The target is a STAS/SEC14 domain-containing protein from an Anaerolineales bacterium.

Target sequence, possibly a single domain: MKWELIHNTIDKILVVKTEGVLDLPSADRMRAEGWKVLKEHKYLRCLLDHSKADGISLSTLEIYDLPKRYKELNIPYNFRMAVVVPNTMQEDMAFFETVCRNNGYSVSVFFDHESALSWLKS

Starting nanobody, numbered sequentially like the target: QVQLVESGGGLVQAGGSLRLSCAASGITVSFYFMAWYRQDPGKQRALVARITKRGRTDYDDSVKGRFTISRDNAKNTVHLQMNSLKPEDTAVYYCNAIKGSGAEDYWGQGTQVTVSS

This is the structural model for those sequences.
């Protein structure tokens, strides 16, 4: 998996655009890099844009365990993340949304950038 | 095929002006969220100005009052008028078009703006 960090300086949102197949080692590296940049700029909002991703190779157990990685980084509960996904990733990302919310994290899944941005700004 | 072509960059003295243009083909600019981004050497691309489908404009604080984004629907172009330029405005500037899904996210090749002190 490859990703690019783009700064929405107007709304103070870090945009993370991904390409390729999402796998756990790449997701861990992306999270560490993204969180470092969010802290440096004091952003509390992220748009994770998987619209050009080719798929997901994380197991159900790996997805279930993702909130533990957020706790390890001391990601605060007032951090908000919108995730934009293609239809092919809908079920796995809906599960991810549920698991994150059950662990107190503000995560929402969208199928379009405009809805995601509107939610992050609300 | 979608193509965004930036023009109007160059070398200018501090306090000067430039007008960047983005000519779009393969899309209608009024159906897209159009924006200008900048990229400094060794840094990530950062939003400078945007114009919504309905024509509302927003700007980064560092350029408010100096830069103006505009759209010409008849010519299918987007512009960035850059006034009172500073050496800190030196960067590669990119035109961006994005539509609701994010799957239609198009970029130009960029145009260099260099502001000498």
């Amino acid at each position: 998996m490859k990703w690019e960090l783009i700064h929405n300086t107007i709304d103070k949102i870090l945009v993370v655009k991904t390409e390729g197949v999402l796998d756990l080692p790449s997701a861990d590296r992306m999270r560490a890099e993204g969180w470092k940049v969010l802290k440096e700029h004091k952003y509390l909002r992220c748009l994770l844009d998987h619209s050009k991703a080719d798929g997901i190779s994380l197991s159900t157990l790996e997805i279930y365990d993702l909130p533990k990685r957020y706790k390890e980084l001391n990601i605060p509960y007032n951090f908000r993340m919108a995730v934009v996904v293609p239809n092919t990733m809908q079920e796995d990302m809906a599960f991810f949304e549920t698991v994150c919310r059950n662990n107190g994290y503000s995560v929402s899944v969208f199928f379009d950038h405009e809805s995601a941005l509107s939610w992050l700004k609300s | 095929q979608v193509q965004l072509v930036e023009s109007g960059g160059g070398l200018v003295q501090a306090g000067g002006s430039l007008r960047l243009s983005c000519a779009a083909s393969g899309i209608t600019v009024s159906f897209y969220f159009m924006a200008w981004y900048r990229q400094d050497p060794g840094k990530q691309r950062a939003l400078v100005a945007r114009i919504t489908k309905r024509g509302r404009t927003d700007y980064d604080d560092s350029v408010k009052g100096r830069f103006t984004i505009s759209r010409d629907n008849a010519k299918n172009t987007v512009h960035l008028q850059m006034n009172s330029l500073k050496p800190e405005d030196t960067a590669v500037y990119y035109c961006n078009a994005i539509k609701g899904s994010g799957a239609e996210d198009y970029w130009g090749q960029g145009t260099q703006v260099t502001v000498s002190s």

All structures and binding effects here are computed rather than measured, and they may be mistaken.

## Trial 1: position 30

The binder is modified by S to G at position 30, and its predicted affinity holds steady. This CDR1 position makes no lasting contact with the target as either residue, so removing the hydroxyl group costs no interaction. The starting design remains the baseline, the best design so far.

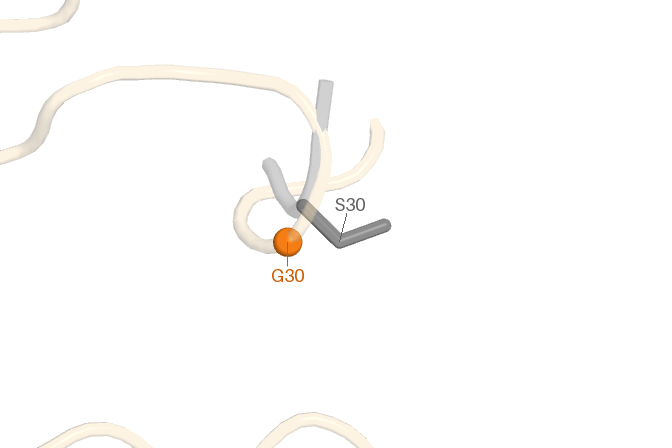
S to G at position 30, with no target residue near enough to draw; close-ups show the old side chain in gray, the new in orange and target residues in blue. Each close-up shows one of several predicted models, with close polar atoms joined by dashes; the text goes by what most predictions agree on, which may be fewer bonds.

## Trial 2: position 103

Replacing A with R at position 103 increases the binder's predicted affinity. In CDR3, A103 only grazes the target's loop residues S51 and K52. R103 packs against S51 and donates a hydrogen bond to its backbone. The long side chain, tipped with hydrogen-bond donors, plausibly reaches a partner that a methyl group cannot use. This variant becomes the baseline.

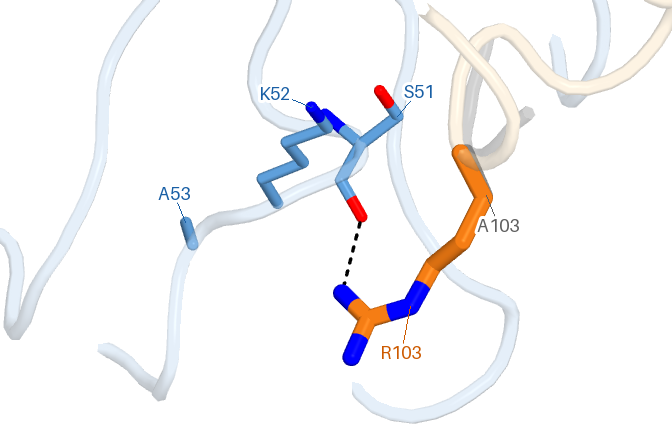
A to R at position 103, with target residues S51, K52 and A53.

## Trial 3: position 58

The variant with D to G at position 58 has lower predicted affinity than the baseline. D58, in CDR2, packs against I10 in a target loop, whereas glycine hardly reaches it. Lost packing is a possible cause in this setting. The binder's D105 also moves away from the target's like-charged D49, with no net benefit. The baseline keeps D58.

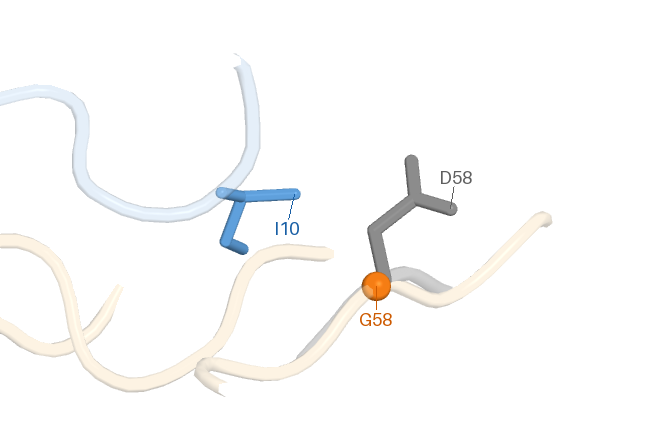
D to G at position 58, with target residue I10.

## Trial 4: positions 59, 98 and 102

On this prediction, Y to T at position 59, I to S at position 98 and G to A at position 102 together make binding much weaker. Binder position 59 only brushes the target's I10 either way, and A102 keeps the backbone hydrogen bond to the target's S51. The clearest change is in CDR3, where I98 packs against the target's helix residue H113 and the small, polar S98 does not. That loss is a reasonable suspect, but the three effects cannot be separated. None is kept.

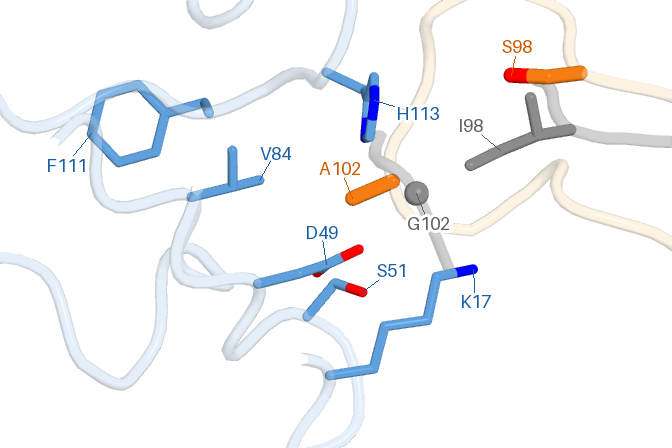
G to A at position 102 and I to S at position 98, with target residues including S51 and H113.

## Trial 5: position 102

With G to R at position 102, the binder's predicted affinity falls sharply. G102 hydrogen-bonds to the target's S51 through its backbone, while R102 has no stable contact. New packing between the binder's R45 and the target's I6 does not compensate. Glycine takes little room and permits unusual backbone angles, and either property may let CDR3 approach S51. G102 stays.

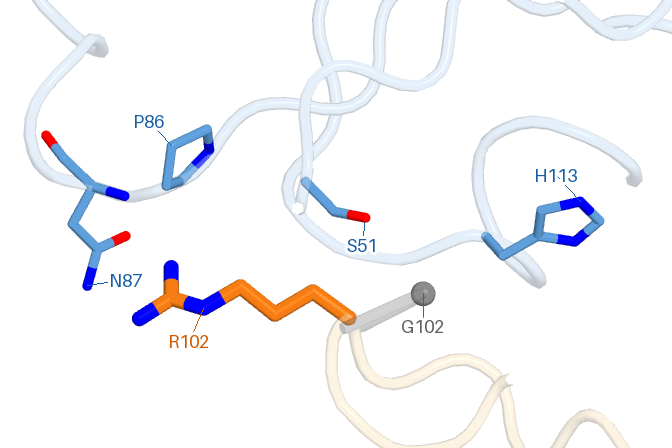
G to R at position 102, with target residues S51, P86, N87 and H113.

## Trial 6: position 33

Replacing F with N at position 33 leaves predicted affinity about the same. In CDR1, F33 packs against the target's helix residue E114, and N33 hydrogen-bonds to it instead. The binder's G100 also gains a backbone hydrogen bond with E114. An amide suits a carboxylate, but the new bonds may merely offset the lost packing. The baseline is unchanged.

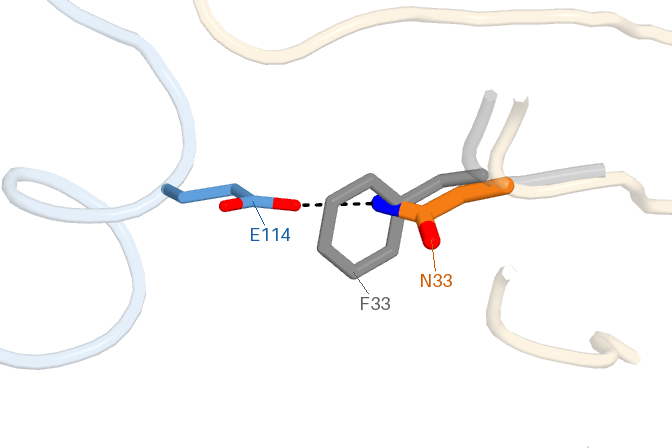
F to N at position 33, with target residue E114.

## Trial 7: positions 33, 98 and 99

The variant combining F to N at position 33, I to L at position 98 and K to R at position 99 has higher predicted affinity than the baseline. Here N33 has no lasting target contact, and neither residue at position 99 has one. L98 packs against the target's H113, as I98 does.

The contacts offer no clear explanation. Leucine's different branching might fit H113 better, or R99 might influence the shape of CDR3. Since N33 alone is neutral, the other replacements probably matter, but neither is isolated. All three enter the baseline.

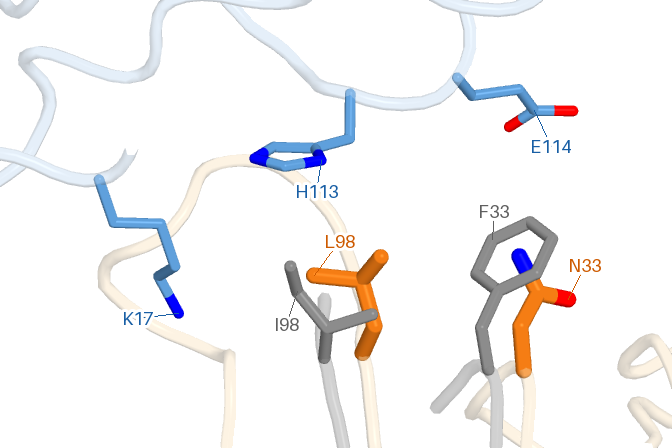
I to L at position 98 and F to N at position 33, with target residues K17, H113 and E114.

## Trial 8: positions 59, 100 and 105

Together, Y to V at position 59, G to K at position 100 and D to G at position 105 are expected to weaken binding greatly. Position 59 stays marginal. K100 keeps the backbone hydrogen bond with the target's H113 and adds packing on E114, to which the binder's N33 now hydrogen-bonds.

However, G105 cannot form the salt bridge that D105 makes with K17 on a target strand, and the binder's R103 loses its bond to the target's S51 backbone. These losses may outweigh the gains, though no single replacement can be blamed. The baseline stands.

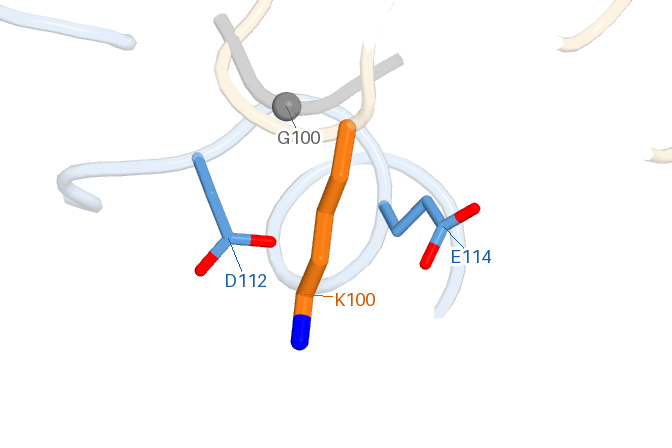
G to K at position 100, with target residues D112 and E114.

## Trial 9: position 58

When the binder takes D to F at position 58, its predicted affinity drops steeply. A phenyl ring might seem a good partner for the target's hydrophobic I10. Instead the binder adopts a different pose, with F58 against the target's Y77, N103 and G104. The ring may be too bulky for the original arrangement, and the replacement is dropped.

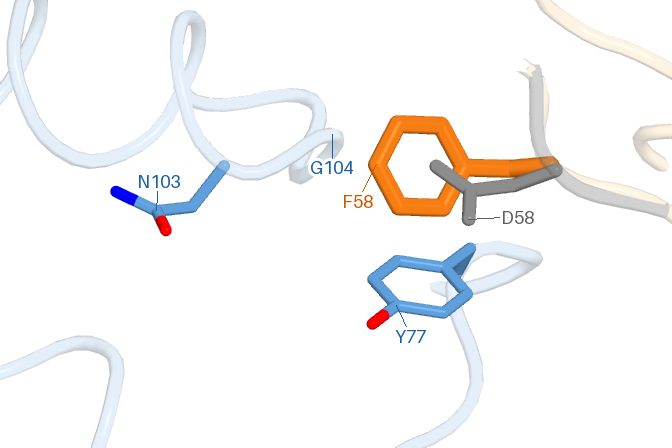
D to F at position 58, with the old binder overlaid on the new pose and target residues Y77, N103 and G104.

## Trial 10: position 103

Replacing R with G at position 103 greatly decreases predicted affinity. The packing and side-chain hydrogen bond at the target's S51 disappear, leaving only a glancing contact. The binder's G102 loses its bond to S51 as well. Read alongside trial 2, this suggests that arginine both grips the target and steadies its own loop. R103 stays.

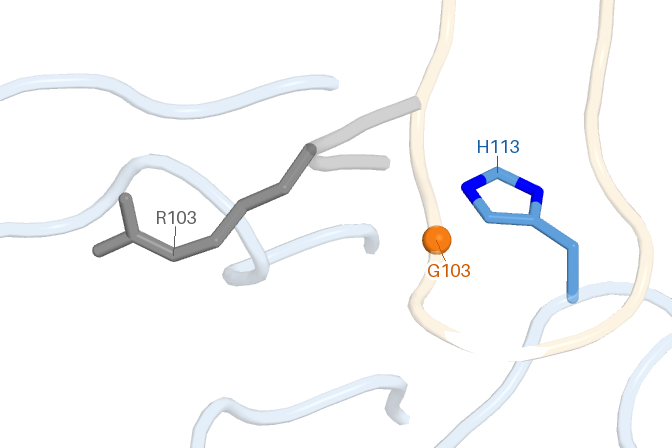
R to G at position 103, with the old binder overlaid on the new pose and target residue H113.

## Trial 11: positions 50, 100 and 103

The variant with R to G at position 50, G to T at position 100 and R to Q at position 103 has far lower predicted affinity than the baseline. It yields no reliable pose, so its contacts cannot be read. In the baseline, CDR2's R50 packs on the target's I10 and forms a salt bridge with D11, while G100 and R103 hold the target's H113 and S51. Disturbing these separate sites at once may be too much. Nothing is carried forward.

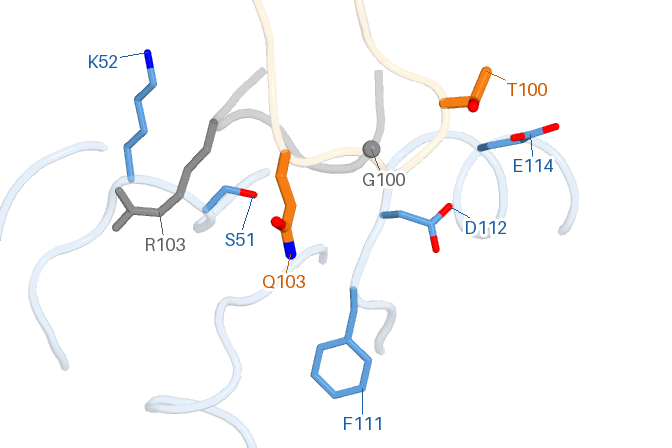
G to T at position 100 and R to Q at position 103, overlaid on the earlier pose, with target residues including S51, D112 and E114.

## Trial 12: position 100

By this prediction, G to S at position 100 makes binding weaker. S100 keeps the backbone bond with the target's H113, packs on E114 and hydrogen-bonds to it through both backbone and side chain. The binder's S101 also gains a backbone bond with H113. These gains do not explain the outcome. Perhaps a side chain here strains the loop, or buries polar groups that are better off in water. G100 stays.

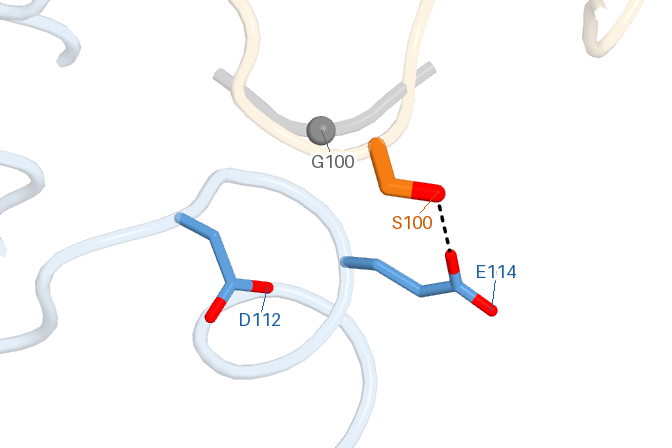
G to S at position 100, with target residues D112 and E114.

## Trial 13: positions 58, 98 and 102

The binder receives D to F at position 58, L to Q at position 98 and G to H at position 102, and its predicted affinity falls a long way. No dependable pose emerges. F58 is already unfavorable alone, Q98 puts a polar group where leucine packs on the target's H113, and H102 adds bulk near the target's S51. Any of these could contribute, and the baseline is retained.

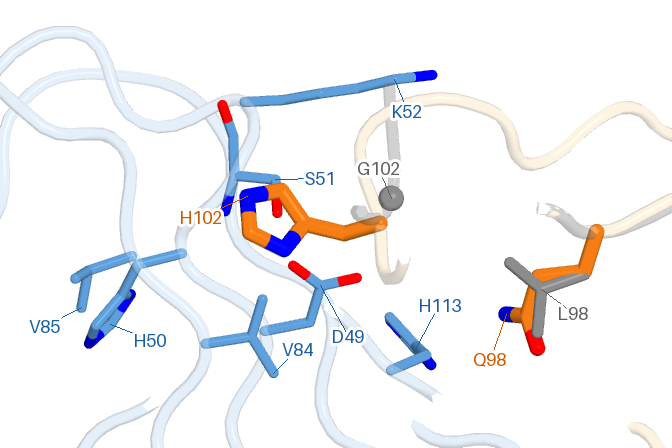
G to H at position 102 and L to Q at position 98, overlaid on the earlier pose, with target residues including D49, S51 and H113.

## Trial 14: position 102

Replacing G with V at position 102 strongly decreases predicted affinity. V102 loses the backbone bond to the target's S51, and the neighboring R103 loses its bond to the S51 backbone. Valine and arginine differ greatly in chemistry yet both break this contact, which points to size or backbone shape as the constraint. G102 is kept.

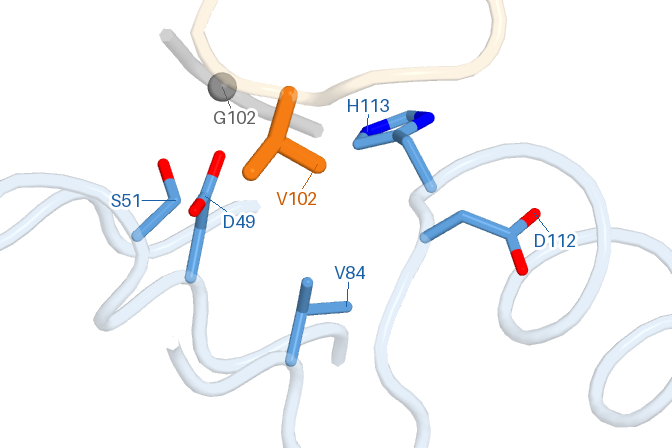
G to V at position 102, with target residues including D49, S51 and H113.

## Trial 15: position 58

The variant with D to G at position 58 has higher predicted affinity than the current baseline. As in trial 3, packing on the target's I10 dwindles to a light touch, yet the outcome is reversed. The baseline now carries N33, L98 and R99, so the effect may depend on this background, although the contacts do not show how. Packing by D58 is evidently not essential in the model. G58 joins the baseline.

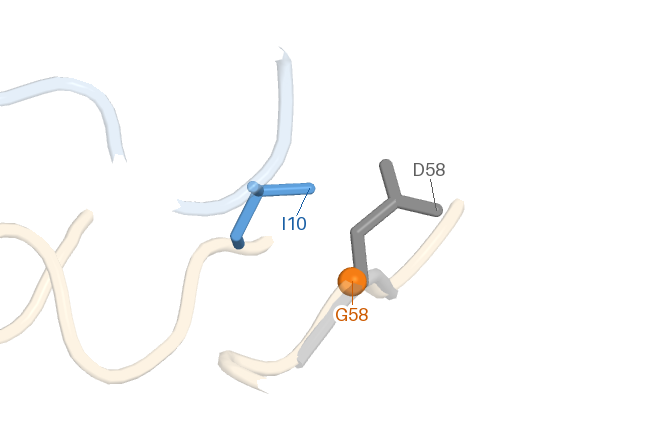
D to G at position 58, with target residue I10.

## Trial 16: position 50

On this prediction, R to K at position 50 makes binding much weaker. K50 preserves the packing on the target's I10, the salt bridge with D11 and the proximity to the like-charged K121. Elsewhere, the binder's N33 gains a hydrogen bond to the target's E114, and the backbone of R103 loses one to the target's S51.

The local contacts do not account for so large an effect. Arginine's flat guanidinium group may position the binder in a way that lysine's compact amine cannot. R50 stays.

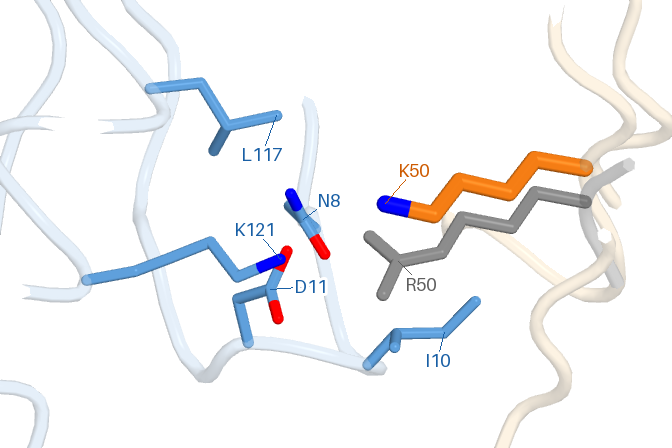
R to K at position 50, with target residues including I10, D11 and K121.

## Trial 17: position 100

With G to R at position 100, the binder's predicted affinity falls markedly. R100 forms salt bridges with the target's D112 and E114, packs on both and makes backbone bonds with H113 and E114. However, the pose shifts, and the backbone of the binder's R103 loses its bond to the target's S51. As with serine, added local contacts bring no benefit, perhaps because a side chain here disturbs the fit of CDR3. The baseline keeps G100.

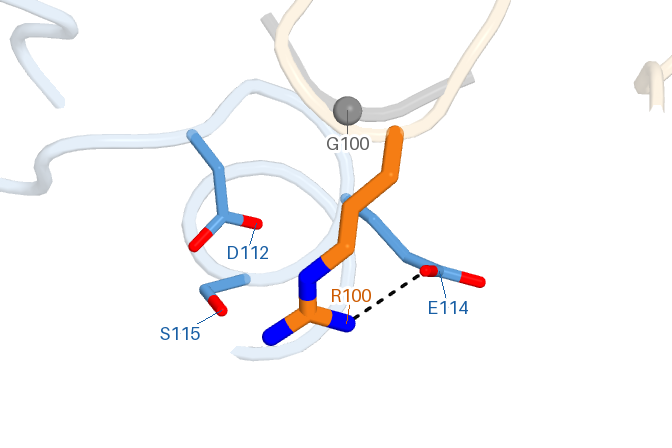
G to R at position 100, with target residues D112, E114 and S115.

## Trial 18: position 98

Replacing L with R at position 98 greatly decreases predicted affinity. R98 still packs on the target's H113 but brings a positive charge close to the target's K17. The binder also loses the salt bridge from K53 to the target's E114 and the backbone bond from R103 to the target's S51. Repulsion and extra length probably unsettle the surrounding interface. L98 stays.

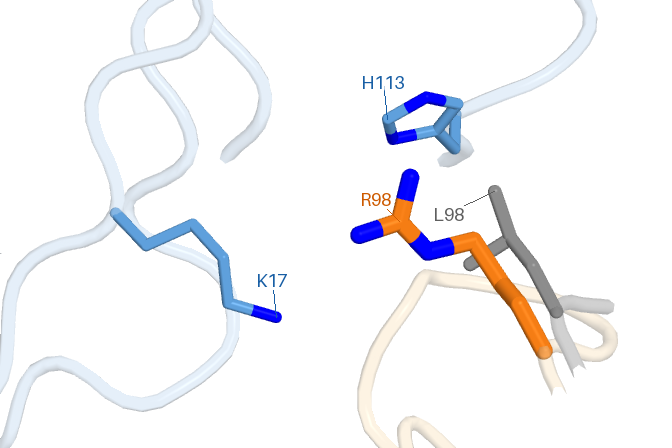
L to R at position 98, with target residues K17 and H113.

## Trial 19: position 98

The variant with L to F at position 98 has far lower predicted affinity than the baseline. No trustworthy pose is found, so the cause is uncertain. Phenylalanine is hydrophobic like leucine, but its broad, rigid ring may not fit beside the target's H113. The baseline keeps L98.

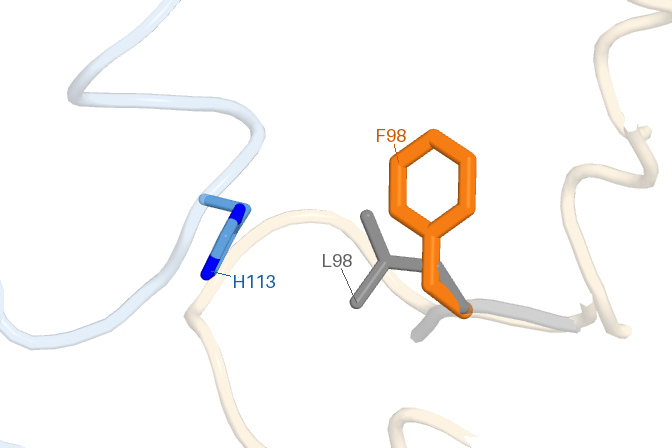
L to F at position 98, overlaid on the earlier pose, with target residue H113.

## The resulting design

The best design is the baseline from trial 15. It carries F to N at position 33, D to G at position 58, I to L at position 98, K to R at position 99 and A to R at position 103. Its predicted binding is far stronger than the starting design's, and its interface is modelled with confidence.

Final sequence: QVQLVESGGGLVQAGGSLRLSCAASGITVSFYNMAWYRQDPGKQRALVARITKRGRTGYDDSVKGRFTISRDNAKNTVHLQMNSLKPEDTAVYYCNALRGSGREDYWGQGTQVTVSS

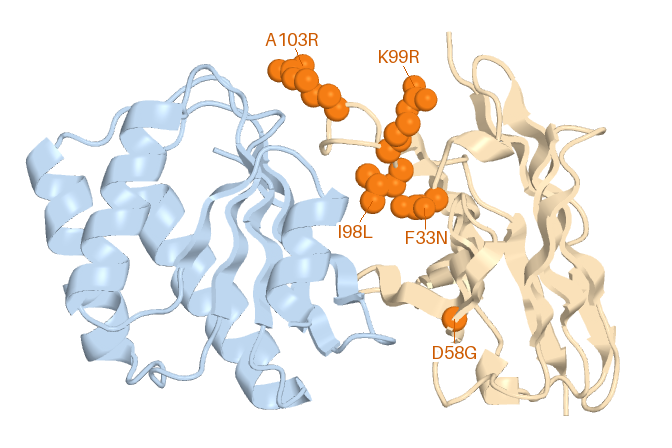
The whole final complex, with the target in pale blue, the binder in pale orange and side chains that differ from the start as orange spheres.

## What the predictions favor

The binder's framework lies along the target's stretch from E4 to I10. Binder residues Y37, Q44 and L47 supply packing, R45 pairs with the target's E4, and D60 hydrogen-bonds to the target's T9. The backbones of R45 and L47 bond with the target's H7. No trial alters these positions, so their preferences are untested.

In CDR2, the predictions favor arginine over lysine at position 50, against the target's I10 and D11. The binder's K53, also untested, pairs with the target's E114. Glycine at position 58 helps only in the later background, and phenylalanine there is disfavored.

In CDR3, they favor a medium-sized aliphatic residue at position 98 against the target's H113, and arginine at position 103 against S51. Glycine is preferred at positions 100 and 102, whose backbones bond to the target's H113 and to its D49 and S51, respectively. D105 complements the target's K17, though it is never replaced alone.

The changes to avoid are side chains at binder positions 100 and 102, positive charge or an aromatic ring at position 98, and loss of either R50 or R103. In these predictions, extra contacts with the target's D112 and E114 count for less than preserving the fit of CDR3 against S51 and H113.